# Designing a minibinder for a primase C-terminal domain protein

The target is a primase C-terminal 1 domain-containing protein from Enterobacterales.

Target sequence: MDKRALDYFNTHLPYKPYCTDDLHVGLRILPQAQALLKRYIQPNPPHAMSVLAFDLDYQGGAIGWDDYNAPPFNISAMNRKNAHAHGFYCVKTAIRTAPDGSIKALKYAAAIERALCLKLNADPRYGGLICKNPNHADWQVTQWRAEPYTLDELADYVDLSASPAPIIDLNYGLCRNCTIFEKTRQWAYKAIKRGWPDLPQWFEACFDRALAYNLQFPAPLGENEVKAIARSISKWTYQRFNASEFSRIQAIRGAKGGRKANNWHEAGVLGGKISHGGGRPIVARSIEQLKPWEALGISRRMYYYRKQKGIL

Starting binder: SEYEKLYEEYLRARDEALSSAYDDIDDDDEDPFTDEDNPAIRAFLKALAKLLLYSEEQKEKER

The predicted pose of the binder on its target:
Amino acid sequence: MDKRALDYFNTHLPYKPYCTDDLHVGLRILPQAQALLKRYIQPNPPHAMSVLAFDLDYQGGAIGWDDYNAPPFNISAMNRKNAHAHGFYCVKTAIRTAPDGSIKALKYAAAIERALCLKLNADPRYGGLICKNPNHADWQVTQWRAEPYTLDELADYVDLSASPAPIIDLNYGLCRNCTIFEKTRQWAYKAIKRGWPDLPQWFEACFDRALAYNLQFPAPLGENEVKAIARSISKWTYQRFNASEFSRIQAIRGAKGGRKANNWHEAGVLGGKISHGGGRPIVARSIEQLKPWEALGISRRMYYYRKQKGIL
Amino acid sequence: SEYEKLYEEYLRARDEALSSAYDDIDDDDEDPFTDEDNPAIRAFLKALAKLLLYSEEQKEKER
Repeated sequence: MDKRALDYFNTHLPYKPYCTDDLHVGLRILPQAQALLKRYIQPNPPHAMSVLAFDLDYQGGAIGWDDYNAPPFNISAMNRKNAHAHGFYCVKTAIRTAPDGSIKALKYAAAIERALCLKLNADPRYGGLICKNPNHADWQVTQWRAEPYTLDELADYVDLSASPAPIIDLNYGLCRNCTIFEKTRQWAYKAIKRGWPDLPQWFEACFDRALAYNLQFPAPLGENEVKAIARSISKWTYQRFNASEFSRIQAIRGAKGGRKANNWHEAGVLGGKISHGGGRPIVARSIEQLKPWEALGISRRMYYYRKQKGIL
Repeated sequence: SEYEKLYEEYLRARDEALSSAYDDIDDDDEDPFTDEDNPAIRAFLKALAKLLLYSEEQKEKER
């Protein structure tokens, strides 16, 4: 059997995907080797999108692409009991979602995802955080097309100019909320190391990024919910970025508490005070901080393992 | 509603996980959310799973 599509899926997984055998027992974040054994897995690393996943909540969803004249999936994973499926398009050039990524490319990919979701009659509420793992024997897996698509090839099947107005679904935003949160926080951990003058400017950066991620959905989250995600991420990443300095100051004074906590936040908001520690967090210091393995969608350990073996 | 209750629990657990994932980002190559020994991370993962499960169960009922 030609496994080129499955090989593409597997080589572009996150290093530590979200995964689970059963949501009733909870979610795990495990090394890739362990996560590959689970029934459900996160398909894309936070910094890159190589796979567009769709939830086909109807009988015969695995062949829904034919019924709706959409491009053949690269892979479908079908639940044998109800014939519902996840369908996957592998994208030849991963869409960068790290700080070095293009907002224009993100918006283009998001428009294609939205249009395909509508064309496939896929569930617009599906957030894409986890999917049926096509490596797992519980699913009936079909590889319809071996070659990854370019975005342009996918775009040829849809009319991007006729995209409907976004549907704001305040009552069913969770799956999209957690996807935006995951993508934004992972981006934020890297982006904050570039240094930022104050918390308001950092918040605006987080908000702009989260809004861009929100465009991927046919029914985007309401702007206030996106803002709340960005507010939470920006607050805690800004504070944590200087956590060693904050913890050292508290240890010297013998207590942690409200006495200086508000002053810490105000100093960070007013700028300059965050950088009083000598600029350590402003500049990426090494290959370890640049995290080239994230660009490849693999673990730090796997990156050095492949480098050591000469297989990159 | 049950959705609103689970969603509020998720939001609280998410903020607690962000707060308690207290590692120097500069010194750690790993995602602090992978620390399963941290009870706030475990609580976040459980709250997220409950909410995802609820969402799936509601879709089943709508059919």

Nothing here was measured: all structures and effects on binding are computed predictions.

## Design 1

Problem: How does the starting binder respond to Arg14→Lys/Ser19→Trp/Ser55→Thr/Lys59→Glu?

Solution: Computed binding goes down sharply, so the starting design stays. Lys59, in helix 2, forms salt bridges with the target's Asp55, Asp57 and Asp123, which probably repel glutamate. In helix 1, Lys14 loses arginine's hydrogen bond to target Asn177. The binder shifts, and its Tyr7 and Tyr10 also lose their bonds to that asparagine. No single mutation can be blamed.

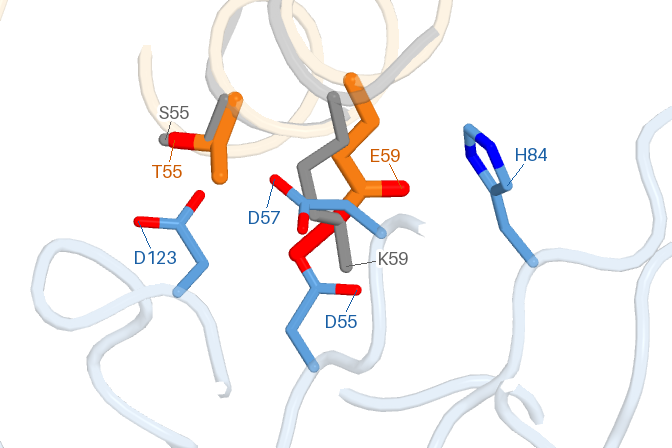
Lys59→Glu/Ser55→Thr near target Asp55, Asp57 and Asp123, with the old binder laid onto the new pose (old side chains gray, new orange, target residues blue). The close-ups each come from a single predicted structure, whose polar contacts are dashed; only those that persist from model to model count as bonds in the text.

## Design 2

Problem: What follows from Tyr7→Ser/Asp29→His/Ala49→Met/Leu52→Ile?

Solution: The design underperforms badly in silico and is dropped. Ser7 seems too short to keep tyrosine's hydrogen bonds to target Asn177 and Glu225. Where Leu52 rests against target Leu23 and Cys175, isoleucine only grazes the cysteine. Met49 adds contact with target Leu23 in the shifted pose, while position 29 makes no lasting contact either way.

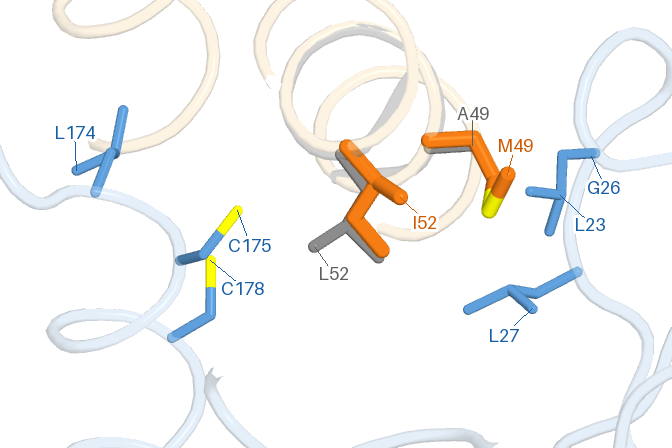
Ala49→Met/Leu52→Ile beside target Leu23, Gly26, Leu27 and Cys175.

## Design 3

Problem: What does Glu62→Gln do at the end of helix 2?

Solution: It is predicted to be harmless but no improvement, so Glu62 stays. A salt bridge to target Arg125 gives way to a hydrogen bond to target Tyr172, apparently an even trade.

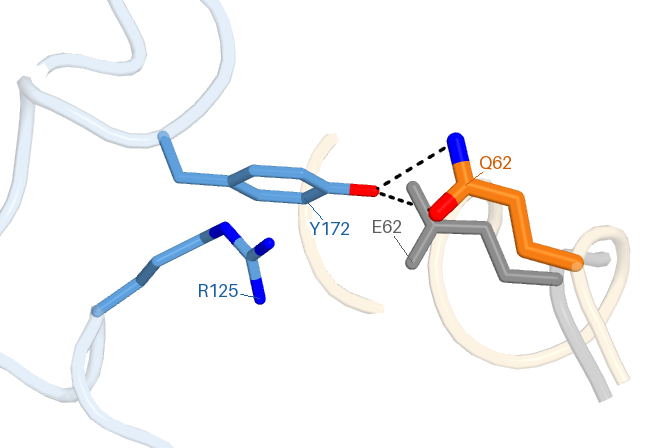
Glu62→Gln with target Arg125 and Tyr172.

## Design 4

Problem: How does Tyr3→Arg, early in helix 1, fare?

Solution: Predicted affinity increases, making this the best design so far. Tyrosine contacts target Asn171 and hydrogen-bonds to the backbone of target Leu174. Arginine gives up that bond but lies against both residues, perhaps helped by its long, flexible chain. Elsewhere, binder Asp15 gains a hydrogen bond to target Trp236.

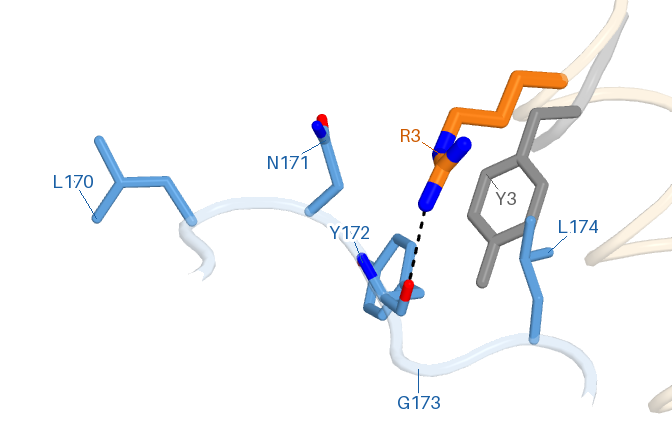
Tyr3→Arg alongside target Asn171, Tyr172 and Leu174.

## Design 5

Problem: With Arg3 in place, what comes of Asp31→Ala/Thr34→Tyr/Leu45→Phe/Leu53→Tyr?

Solution: The design scores far below the best so far and is discarded. It cannot be placed reliably on the target, so its contacts are unknown. Alanine cannot keep Asp31's salt bridge to target Arg185, and phenylalanine may crowd Leu45's site against target Tyr18, Leu27 and Ile29.

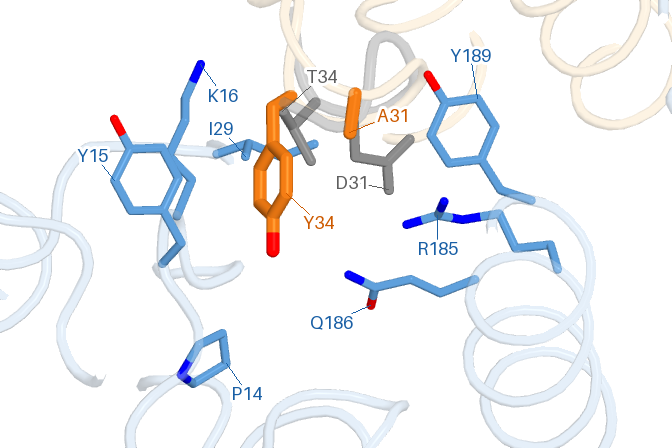
Thr34→Tyr/Asp31→Ala laid onto the earlier design's pose, near target Lys16, Ile29 and Arg185.

## Design 6

Problem: What is the effect of Phe44→Tyr in helix 2?

Solution: Computed binding holds about level, and Phe44 remains. Either ring sits against target Phe181. The added hydroxyl bonds to target Glu182, which may only repay the cost of shedding water.

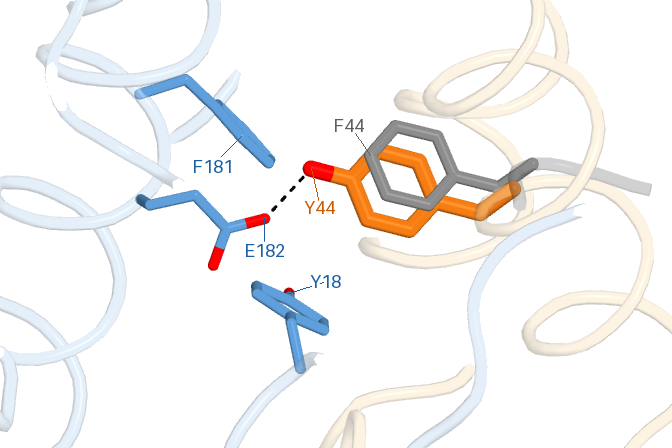
Phe44→Tyr with target Tyr18, Phe181 and Glu182.

## Design 7

Problem: How does Ser19→Asp/Tyr22→Trp/Leu52→Phe/Glu57→Phe compare with the best design so far?

Solution: Predicted affinity decreases greatly, and the mutations are not kept. Asp19 gains a salt bridge to target Arg240, and both new phenylalanines find hydrophobic partners, including target Ile130. However, the binder moves: Trp22 loses tyrosine's contacts with target Tyr189 and Arg240, and Leu18 leaves target Ser232 and Ile233. Added bulk may win contacts in one place while unseating another.

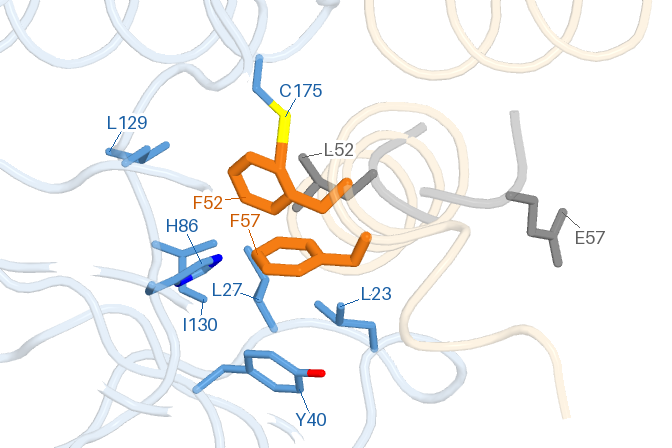
Leu52→Phe/Glu57→Phe among target Leu23, Leu27, Tyr40 and Ile130.

## Design 8

Problem: What happens with Ser19→Arg/Glu36→Asp/Leu48→Met/Leu53→Ala?

Solution: This outperforms the best design so far in silico and replaces it. Met48, in helix 2, keeps leucine's contacts with target Leu27, Leu129 and Cys178 and also reaches target Tyr18, suggesting that a flexible hydrophobic chain fits well. Arg19 still lies on target Trp236, though the backbone bond to target Arg240 goes. Asp36 preserves the salt bridge to target Arg28, and Ala53 still meets target Leu23 and His24. The credit belongs to the set.

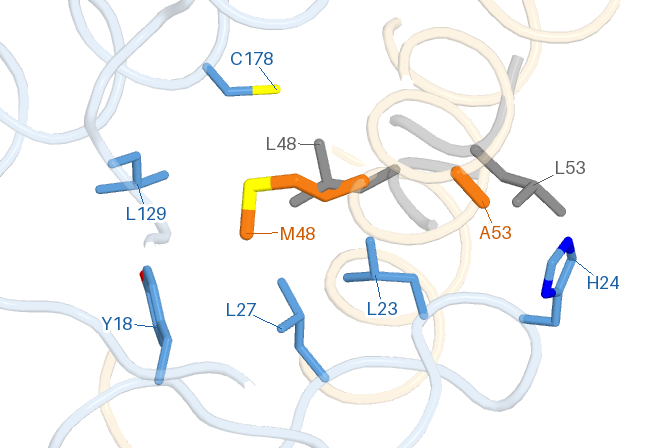
Leu48→Met/Leu53→Ala with target Tyr18, Leu23, His24 and Leu27.

## Design 9

Problem: Where does Arg19→Met/Glu30→Met/Leu52→Asn/Ala53→Asn lead?

Solution: The combination is predicted to be harmful and is set aside. Polar Asn52 abandons leucine's site on target Leu23, Ile130 and Cys175 for target Leu174, plausibly sacrificing hydrophobic burial. The pose changes, and binder Arg3 and Tyr7 lose target Leu174. New contacts, from Met30 to target Tyr15 and from Asn53 to the backbone of target His24, apparently cannot compensate.

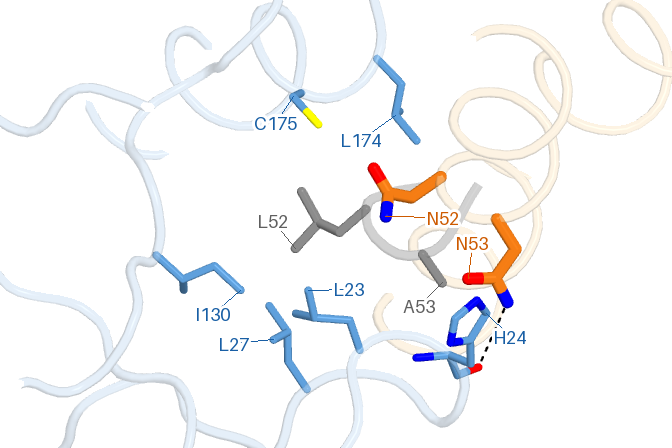
Leu52→Asn/Ala53→Asn near target Leu23, His24, Ile130 and Leu174.

## Design 10

Problem: What does Phe33→Met do in the binder's loop?

Solution: Predicted affinity is essentially unchanged, so Phe33 stays. Both side chains lean on target Phe181 and Arg185, suggesting that this contact does not require a ring.

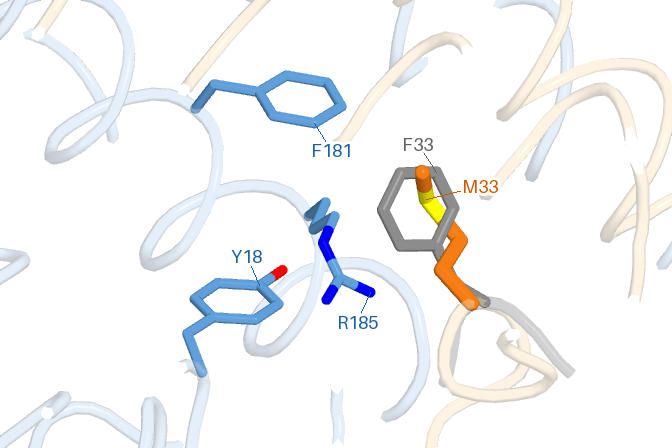
Phe33→Met beside target Tyr18, Phe181 and Arg185.

## Design 11

Problem: How does Ile25→Gln/Asp31→Gln/Met48→Tyr/Ala53→Met perform?

Solution: Computed binding goes down steeply, and the design is dropped. Neutral Gln31 forfeits the salt bridge to target Arg185. Rigid Tyr48 exchanges target Tyr18 for Ile130, while Met53 keeps alanine's partners and position 25 remains marginal. The binder shifts, and its Phe33 loses target Phe181. Lost charge and added bulk are both plausible causes.

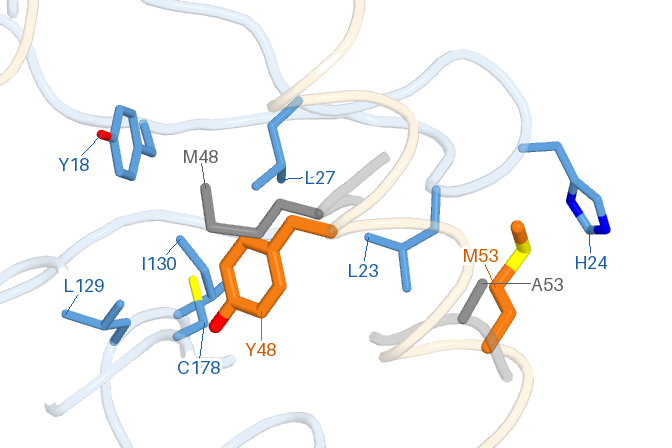
Met48→Tyr/Ala53→Met among target Tyr18, Leu23, Leu27 and Ile130.

## Design 12

Problem: What results from Glu4→Asp/Ile25→Ala/Thr34→Gln/Ser55→Val?

Solution: The set is predicted to be helpful and is carried forward. The old residues hardly engage the target. Now Asp4 hydrogen-bonds to target Tyr172, Ala25's backbone bonds to target Arg240, and Val55 nestles against target Leu174 and Cys175, a nonpolar patch that likely suits valine better than serine. Gln34 stays peripheral. The individual contributions cannot be separated.

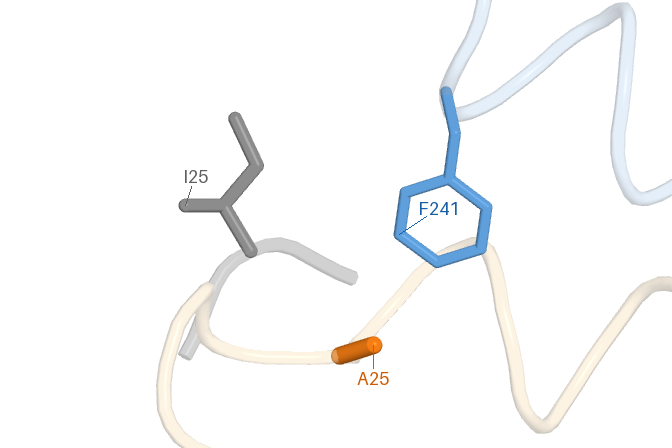
Ile25→Ala near target Phe241, with the old binder laid onto the new pose.

## Design 13

Problem: What does Phe33→Met do in this new background?

Solution: It again scores about level with the best design so far and is not adopted. Methionine keeps the ring's contacts with target Phe181 and Arg185, supporting the idea that either hydrophobic side chain serves.

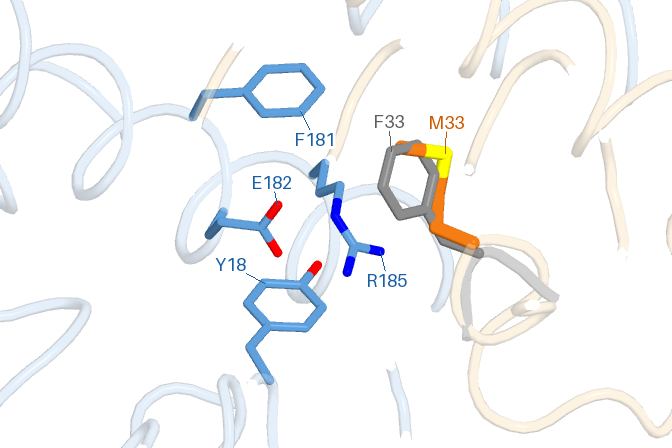
Phe33→Met with target Phe181, Glu182 and Arg185.

## Design 14

Problem: How does the binder respond to Tyr7→Phe/Leu18→Lys/Asp35→Gln/Ala49→Leu?

Solution: It underperforms severely in silico, and the mutations are discarded. No dependable bound arrangement emerges, so only the old contacts offer clues. Lys18 would bring a charge into leucine's largely nonpolar site among target Phe181, Ser232, Ile233 and Trp236. Phe7 lacks the hydroxyl that bonds to target Asn177 and Glu225, and Leu49 may be too large beside target Gly26.

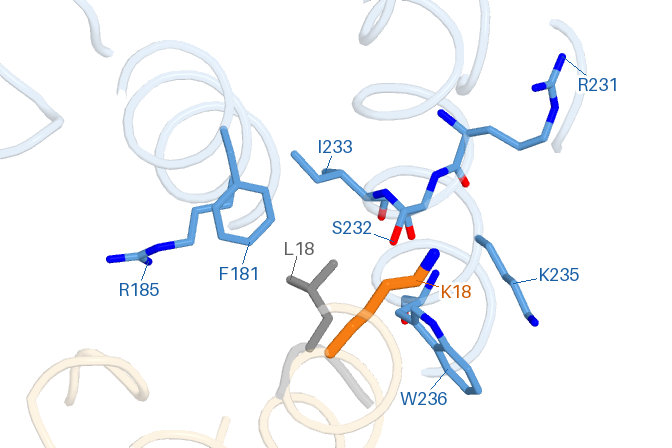
Leu18→Lys laid onto the earlier design's pose, near target Phe181, Ile233 and Trp236.

## What the predictions favor

Design 12 is the best overall, with predicted binding far above that of the start. It combines the mutations of designs 4, 8 and 12.

Final binder: SERDKLYEEYLRARDEALRSAYDDADDDDEDPFQDDDNPAIRAFLKAMAKLLAYVEEQKEKER

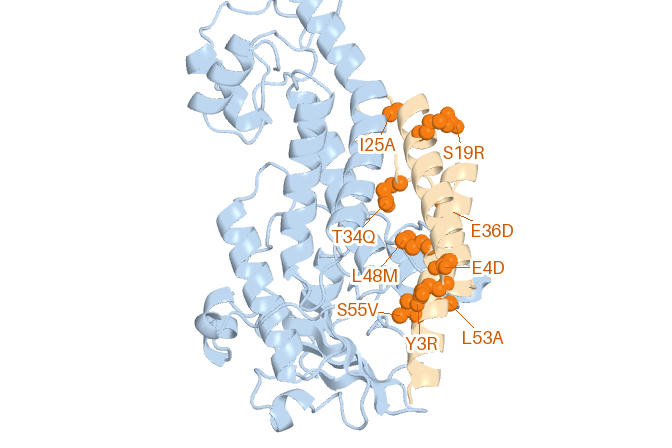
The final complex, with the target pale blue, the binder pale orange and side chains that differ from the start as orange spheres.

The predictions favor hydrophobic side chains of moderate size: Leu18 against target Phe181, Ile233 and Trp236, and Leu45, Met48, Leu52 and Val55 along the surface around target Leu23, Leu27 and Cys175. Alanine suffices at binder positions 49 and 53, while position 33 accepts phenylalanine or methionine, and 44 phenylalanine or tyrosine.

Around these, they favor Arg3 beside target Asn171, hydrogen bonds from Tyr7, Tyr10 and Arg14 to target Asn177, and Tyr22 against target Tyr189 and Arg240. Complementary charges pair Asp31 with target Arg185, Asp36 with target Arg28, and Lys59 with the target's aspartate cluster.

In the binder, they argue against charge at 18, an acid at 59, a polar residue at 52, large rings at 48 or 52, and losing Tyr7's hydroxyl or Asp31's charge. Each of these warnings is an inference from designs carrying several mutations.